A binder for this site on the DUF2218 domain-containing protein from Pseudomonadaceae had to reconcile two kinds of chemistry. Nonpolar side chains from the target's loops, strands and helices lay among charged and amide groups, so that covering the former risked taking water from the latter without supplying a partner in return. The binder examined here was a nanobody, and residues were numbered sequentially along each chain, not by an antibody convention.

The target sequence was: MYQSRASVSTPNAERLIKRLSNHWRHKFPVQLSPEGADIELPIGTCSLHNTQGGLQVTLKASEDEQLQRMQTVVADHLQRMGNDEALAFDWQP

The starting nanobody sequence was: QVQLQESGGGLVQAGGSLRLSCAASAATLSKLAMGWYRQAPGKERAAAAAAIAGGTTLAADSVKGRFTISRDNAKNTVYLQMNSLKPEDTAVYYCAAAGGLEIEWSYWGQGTQVTVSS

In silico complex, binder last:
């Protein structure tokens, strides 16, 4: 199991979580909680957590290539959900 | 390319059981994420159960404890065991698959009807 996480500085974590979850809920299983969402993609798990001033994104996959693919796709989707807000993703183990 | 064929659907009384099968061809099942989706009349297609990459399995809350997804890699087949069926489980059930780097479910079967009578 491979994992990475990014702590994204943003005042809009709640909105980002809601927009991404709504975008994907009819394609993938999405589990909502007060603080976040877990999204089950075919290649792995994307967990979003509101850290009160930021967004923590945690990705888990069984293969490193899958993890790298998820990093790219999730970051791209979140950036689109953020409109003109620039989001920085610094993926760590 | 990858072709999926469902079987095992039918009419069953509430409280009964059914086992759906999905045979895959033109690909090795162990390298795919596999899932079962269902579409009830007038509803959007929704996940019922999935075996995502890495062997994690999950089920929708409405079917937890009643539906179990499993694989037989030697037969290149995935199963959905459905127990304690309710009329609300009436739907067309679809087998779906995704390649190892695919974010979306790219391959779908034609569906098999499950009807649960009260």
């Amino acid at each position: 199991m491979y994992q990475s996480r990014a702590s994204v500085s943003t005042p809009n974590a709640e909105r980002l979580i809601k927009r991404l979850s709504n975008h994907w809920r009819h394609k993938f299983p999405v589990q909502l909680s007060p603080e976040g969402a877990d999204i089950e993609l075919p290649i792995g798990t994307c967990s979003l957590h509101n850290t009160q001033g930021g967004l923590q994104v945690t990705l888990k996959a069984s293969e490193d290539e899958q993890l790298q693919r998820m990093q790219t796709v999730v970051a791209d989707h979140l950036q689109r959900m953020g409109n003109d807000e620039a989001l920085a993703f610094d993926w760590q183990p | 390319q990858v072709q999926l064929q469902e079987s095992g659907g039918g009419l069953v009384q509430a409280g009964g059981s059914l086992r759906l099968s999905c045979a895959a061809s033109a690909a090795t099942l162990s390298k795919l994420a596999m899932g079962w989706y269902r579409q009830a009349p007038g509803k959007e297609r929704a996940a019922a159960a999935a075996a995502i990459a890495g062997g994690t399995t999950l089920a929708a809350d409405s079917v937890k404890g009643r539906f179990t997804i499993s694989r037989d890699n030697a037969k290149n087949t995935v199963y959905l065991q459905m127990n304690s069926l309710k009329p609300e489980d009436t739907a067309v059930y679809y087998c779906a698959a995704a390649g190892g780097l695919e974010i979306e479910w790219s391959y779908w079967g034609q569906g098999t009807q499950v009807t649960v009578s009260s």

All structures and effects on binding came from computation, and none from experiment. In the starting model, the target's Pro42 was surrounded by the binder's Ala33 (CDR1), Ile52 and Ala53 (CDR2), and Ala98 and Trp105 (CDR3). Binder Ile103 lay against target Leu41, Ile43 and Val73, while binder Glu104 formed a salt bridge with target Lys27. Each variant was made from, and compared with, the best design up to that point, termed the working design. All mutations were in the binder.

The first mutation, p.Gly100Pro, replaced a CDR3 glycine whose backbone was hydrogen-bonded to target Gln66. In the model, it appeared to leave the nanobody better at binding, and the variant became the working design. Proline kept the backbone bond, and binder Ile103 gained contact with target Met70. Because the proline ring restricts backbone rotation, it may have held the loop in a shape already suited to the target's helix.

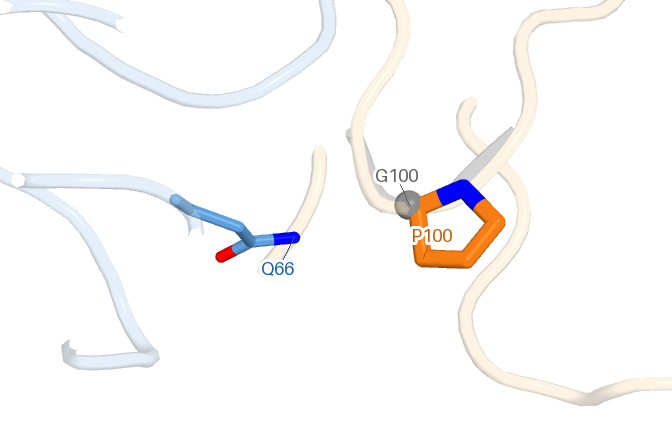
The p.Gly100Pro site with target Gln66, showing the old side chain in gray, the new one in orange and the target in blue. Throughout, dashed lines are the polar contacts of just the one model drawn; the discussion ignores those that don't recur across predictions.

Also in CDR3, p.Trp105Phe altered a residue that rested against target Phe28 and Pro42. This variant's affinity was estimated to be higher than that of the working design, and it was carried forward. Phenylalanine retained only the Pro42 contact. Elsewhere, the binder's framework Ala47 gained a backbone hydrogen bond to target His26 and contact with Phe28, and binder Ala50 reached target Pro29. Meanwhile, binder Ile52 left Pro42, and Ala53 lost its hold on Pro42 and Ile43. The smaller ring plausibly allowed the nanobody to settle differently, with its framework closer to the target.

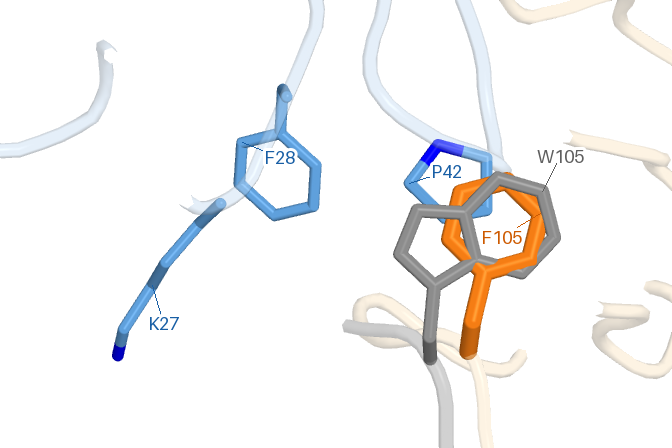
The p.Trp105Phe site with target Lys27, Phe28 and Pro42.

In CDR1, p.Lys31Arg exchanged one basic residue for another at a position with no persistent target contact. Binding was predicted to be essentially untouched, and lysine was retained. Arginine also found no lasting partner, although target Glu63 was in the vicinity. A nearby opposite charge was evidently not enough to establish a salt bridge.

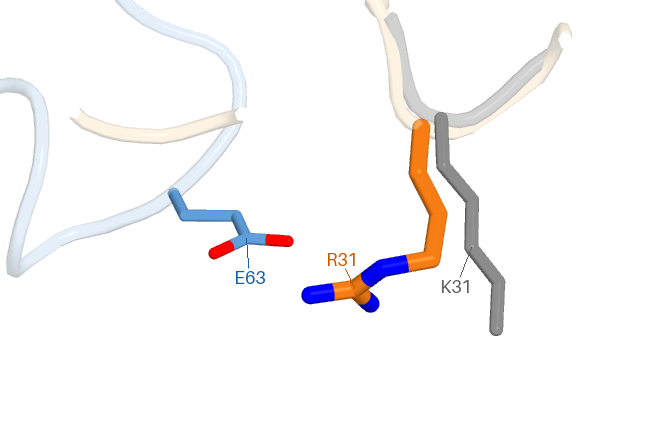
The p.Lys31Arg site with target Glu63.

The mutation p.Ile52Thr shortened a CDR2 side chain that by then lay against target Glu40 and Gly44. The modelled nanobody appeared better at binding, and this variant became the working design. Threonine only grazed the target's Glu40, Leu41, Pro42 and Gly44, so added contact could not explain the gain. A smaller, partly polar residue may have been easier to accommodate beside a carboxylate and a stretch of target backbone.

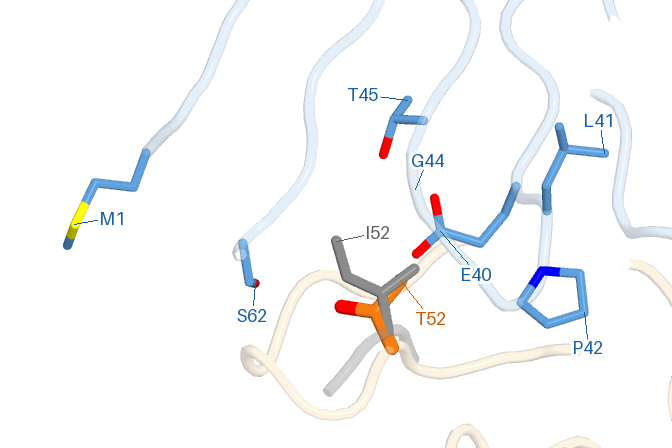
The p.Ile52Thr site with nearby target residues, including Glu40, Leu41, Pro42 and Gly44.

A negative charge was introduced into CDR1 by p.Thr28Asp, where threonine had no stable contact with the target. The estimated affinity was close to that of the working design, which remained unchanged. Aspartate likewise made no contact, and its charge was presumably too remote to matter.

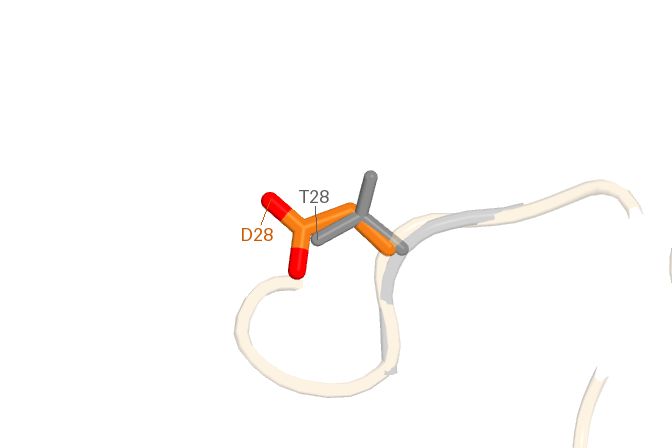
The p.Thr28Asp site, with no target residue near enough to be drawn.

Conversely, p.Glu102Ala removed a negative charge from a CDR3 position that only brushed target Pro42 and Ile43. The calculation suggested that binding would be unaffected, and the mutation was not adopted. Alanine made the same marginal contacts, implying that the glutamate side chain had contributed little despite its place in an interface loop.

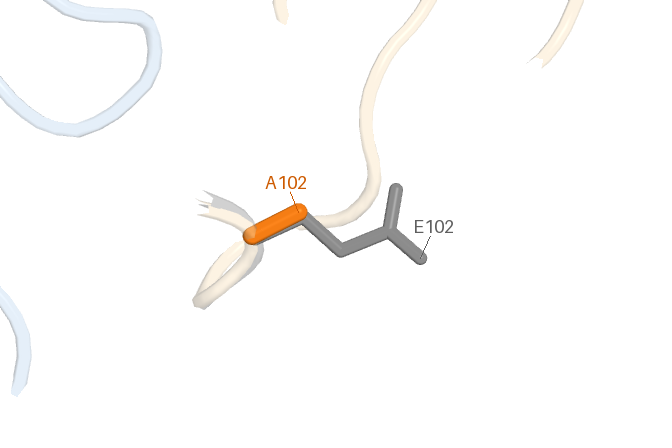
The p.Glu102Ala site, with no target residue in drawing range.

The mutation p.Leu58Lys concerned a CDR2 leucine that lay across the target's Pro29 and its strand residues Gln31, Asp38, Ile39 and Glu40. In the model, it left the nanobody no better or worse at binding, and leucine was kept. Lysine lost Ile39 but preserved the other contacts and formed a salt bridge with Asp38, while the binder's framework Glu44 and Ala46 engaged target His26. Its methylene chain probably stood in for much of the leucine surface, with the new ion pair roughly offsetting the lost contact and the cost of desolvating the charges.

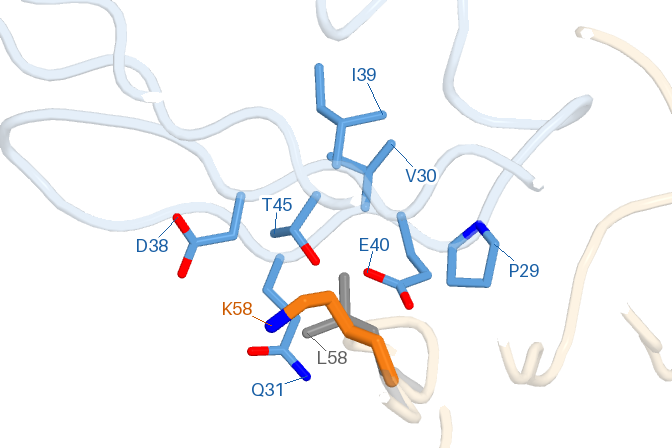
The p.Leu58Lys site with target residues including Pro29, Gln31, Asp38, Ile39 and Glu40.

In CDR3, p.Leu101Tyr replaced a residue that leaned on target Glu65 and Gln66 and hydrogen-bonded through its backbone to Arg69. The variant's predicted affinity was similar to that of the working design, and it was set aside. Tyrosine preserved these interactions and added contact and a hydrogen bond with target Glu63. Binder Thr52 also met target Glu40, but the backbone bond between binder Ala47 and target His26 disappeared. Gains at one end of the interface may therefore have been balanced by a loss at the other.

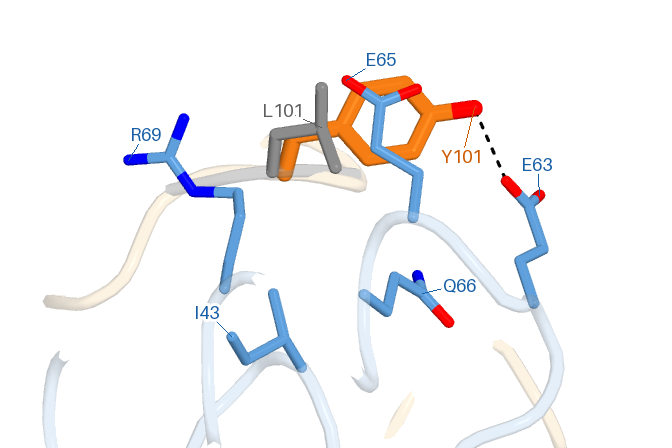
The p.Leu101Tyr site with target Ile43, Glu63, Glu65, Gln66 and Arg69.

The next variant combined p.Leu29Phe in CDR1, where leucine had no regular target contact, with p.Thr57Lys in CDR2, where threonine just reached target Glu40. Together they were expected to improve binding, and both entered the working design. Phe29 remained out of contact, and Lys57 was as peripheral to Glu40 as threonine had been. The differences arose elsewhere: binder Thr56 gained a hydrogen bond to target Glu40, binder Leu58 reached target Val30, and binder Ala46 met target His26, while binder Ala60 left target Pro29. An indirect adjustment of the loops was plausible, but neither mutation was tested alone, so neither could be given the credit.

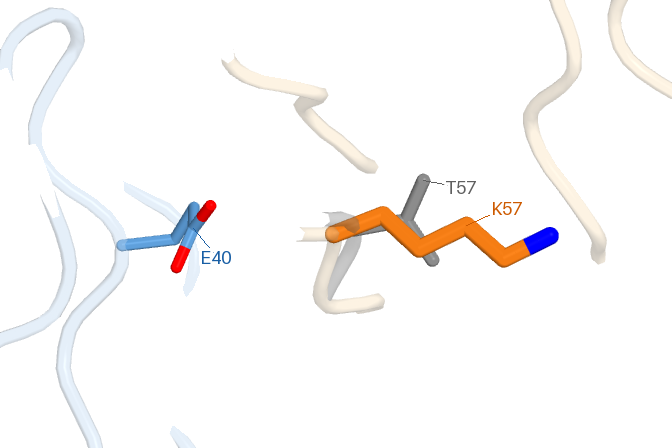
The p.Thr57Lys site with target Glu40.

With p.Glu102Tyr, an aromatic ring replaced the CDR3 glutamate that skimmed target Pro42 and Ile43. Modelled binding appeared neither better nor worse, and glutamate stayed. Tyrosine made only the same faint contacts. The similar behavior of acidic, small and aromatic residues suggested that this side chain faced mainly solvent.

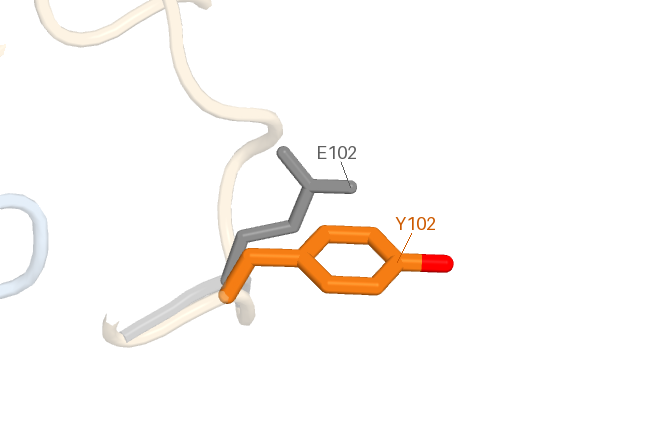
The p.Glu102Tyr site, with no target residue close enough to show.

The mutation p.Thr52Phe enlarged the CDR2 residue that now sat against target Gly44. Affinity was estimated to be far lower than that of the working design, and the variant was discarded. The ring contacted target Glu40, Leu41 and Pro42, and binder Glu104 reached target Phe28. However, the framework residues Tyr37, Ala46 and Ala47 lost their packing against target Lys27, His26 and Phe28, respectively. The ring probably acted as a wedge, consistent with the earlier preference for threonine over the bulkier isoleucine.

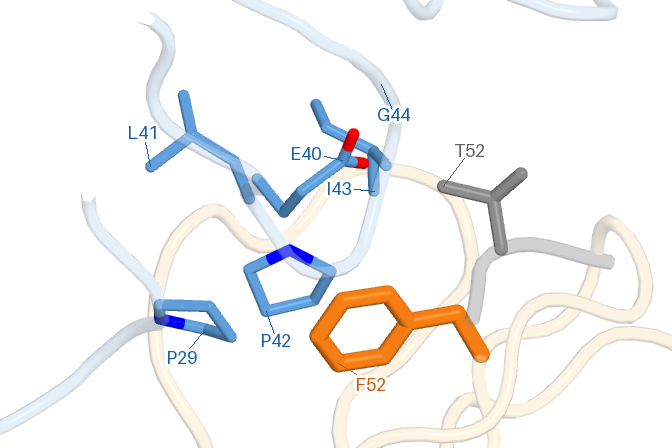
The p.Thr52Phe site with target Pro29 and the segment from Glu40 to Gly44.

Nearby in CDR2, p.Gly54Arg added a long basic side chain where glycine lightly touched target Met1 and Ser62. Binding was predicted to be compromised, and glycine was retained. Arginine lay against Ser62 and formed a salt bridge with target Glu63, and binder Ala60 regained target Pro29. Yet the hydrogen bond from binder Thr56 to target Glu40 was lost, as was the contact between binder Leu58 and target Val30. Replacing the flexible glycine may have displaced CDR2 at a cost that an exposed ion pair could not repay.

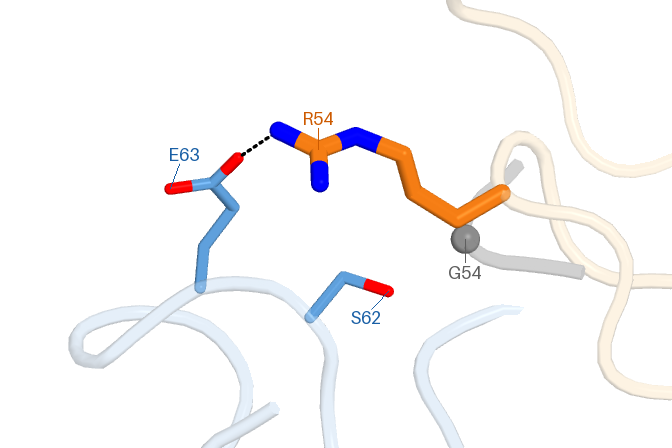
The p.Gly54Arg site with target Ser62 and Glu63.

At the base of CDR3, p.Ala98Leu extended a methyl group that abutted target Pro42. In the model, this left the nanobody far worse at binding, and it was rejected. No reliable arrangement of the complex emerged, so new contacts could not be assigned. The likeliest explanation was that the space against Pro42 could hold a methyl group but not a branched leucine.

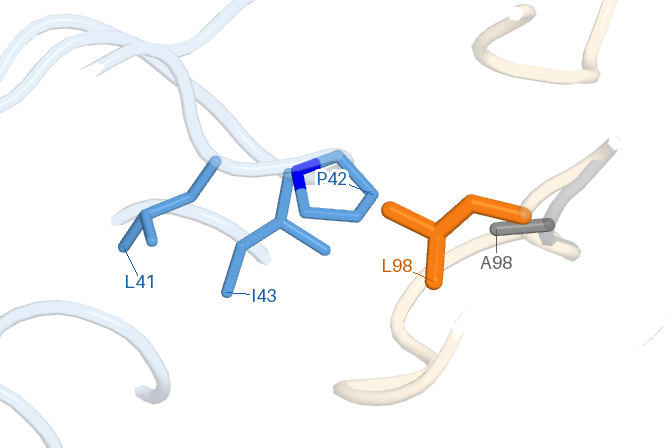
The p.Ala98Leu variant superimposed on the earlier design's pose, with target Leu41, Pro42 and Ile43.

The mutation p.Thr56Ser removed a methyl group from a CDR2 residue that hydrogen-bonded to target Glu40 and Thr45. The estimated affinity stayed near that of the working design, which kept threonine. Serine maintained these bonds, suggesting that the shared hydroxyl was the useful feature and the methyl dispensable.

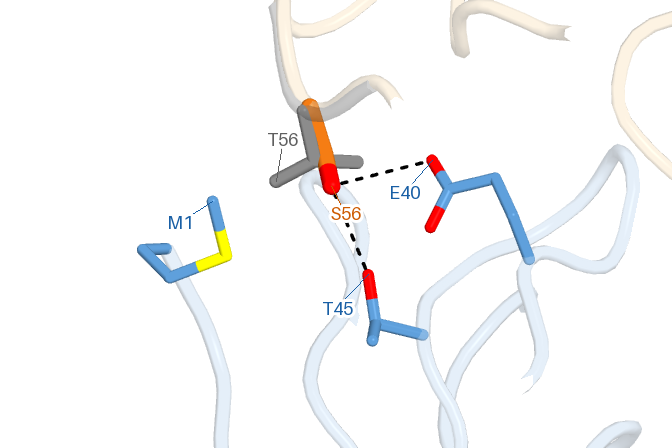
The p.Thr56Ser site with target Met1, Glu40 and Thr45.

In p.Leu58Gln, an amide replaced the CDR2 leucine that now covered target Pro29, Val30, Gln31, Asp38, Ile39 and Glu40. The calculation indicated that binding would probably be impaired, and leucine remained. Glutamine hydrogen-bonded to the backbone of Pro29 and Asp38 but lost contact with Val30 and Ile39. These neutral bonds apparently did not make up for the lost hydrophobic surface, whereas lysine had offered both a longer aliphatic chain and a complementary charge.

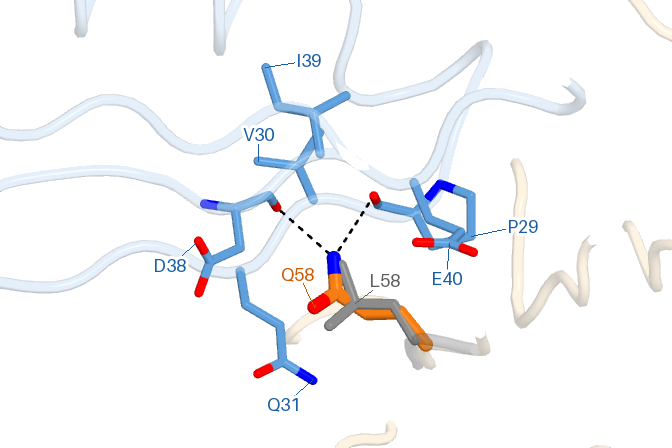
The p.Leu58Gln site with target Pro29, Val30, Gln31, Asp38, Ile39 and Glu40.

In CDR1, p.Ala33Val enlarged another alanine adjoining target Pro42. Modelled binding appeared far worse, and the mutation was not retained. Valine still touched Pro42, but binder Tyr37 and Ala46 lost their packing against target Lys27 and His26, and the backbone bond between binder Ala47 and His26 was broken. Even this modest added bulk seemed sufficient to lever the framework away from the target.

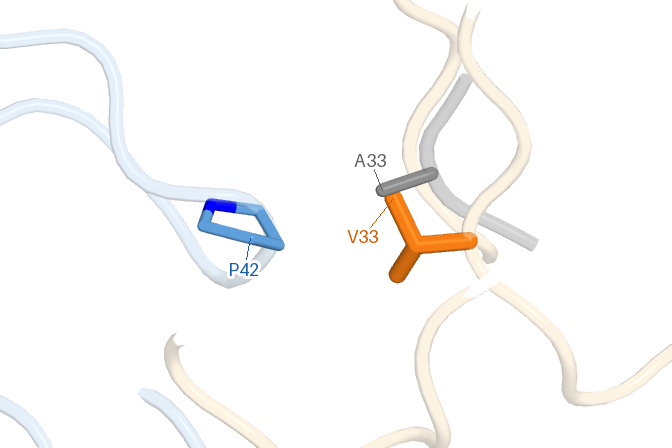
The p.Ala33Val site with target Pro42.

Charges were introduced together by p.Leu58Glu, at the CDR2 leucine spanning target Pro29 to Gln31 and Asp38 to Glu40, and p.Ala98Lys, at the CDR3 alanine facing target Pro42. The variant's affinity was estimated to be far below that of the working design, and it was discarded. The complex could not be modelled with confidence. Glutamate might have been repelled by target Asp38 and Glu40, and lysine might have crowded Pro42 while burying a charge, but their contributions could not be separated.

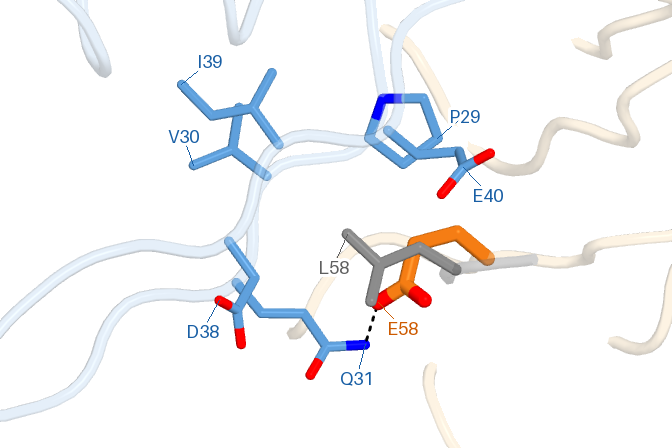
The p.Leu58Glu site with target Pro29, Val30, Gln31, Asp38, Ile39 and Glu40.

The best design overall thus carried p.Leu29Phe, p.Ile52Thr, p.Thr57Lys, p.Gly100Pro and p.Trp105Phe. It was predicted to bind far better than the starting nanobody, and its interface was modelled with confidence.

Its sequence was: QVQLQESGGGLVQAGGSLRLSCAASAATFSKLAMGWYRQAPGKERAAAAAATAGGTKLAADSVKGRFTISRDNAKNTVYLQMNSLKPEDTAVYYCAAAGPLEIEFSYWGQGTQVTVSS

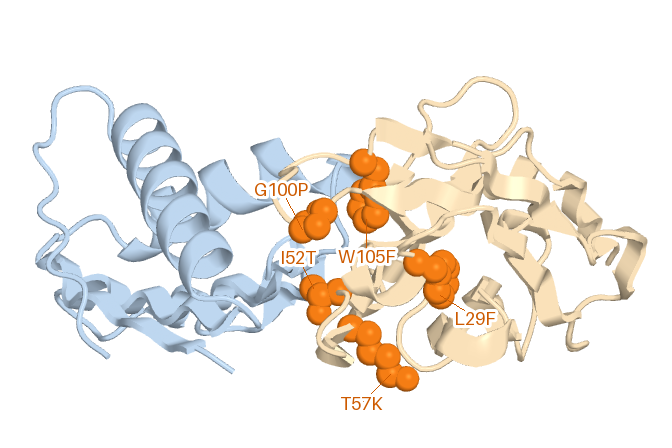
The final complex, with the target in pale blue, the binder in pale orange and the side chains that differ from the start as orange spheres.

Taken together, the predictions favored a close fit around the target's Pro42 and Gly44, with alanine at binder positions 33 and 98, a compact threonine at 52, and phenylalanine rather than tryptophan at 105. In CDR2, they favored a hydroxyl at 56 for target Glu40 and Thr45, glycine over arginine at 54, and a substantial aliphatic side chain at 58 across the target's strands, where lysine was tolerated and glutamine was detrimental. In CDR3, proline was preferred at 100, and leucine or tyrosine served at 101 against the helix bearing Glu65, Gln66 and Arg69. The best model also set binder Ile103 against target Ile43 and Val73 and paired binder Glu104 with target Lys27, although neither position was varied. Positions 28, 31 and 102 were indifferent to the substitutions tried.

The framework supplied a further anchor, with binder Tyr37, Glu44, Ala46 and Ala47 engaging the target from His26 to Pro29, and binder Asp61 and Lys64 meeting the strand around Gln31. Above all, the predictions argued against added bulk at 33, 52 or 98, and against new salt bridges or hydrogen bonds obtained at the expense of existing close contacts.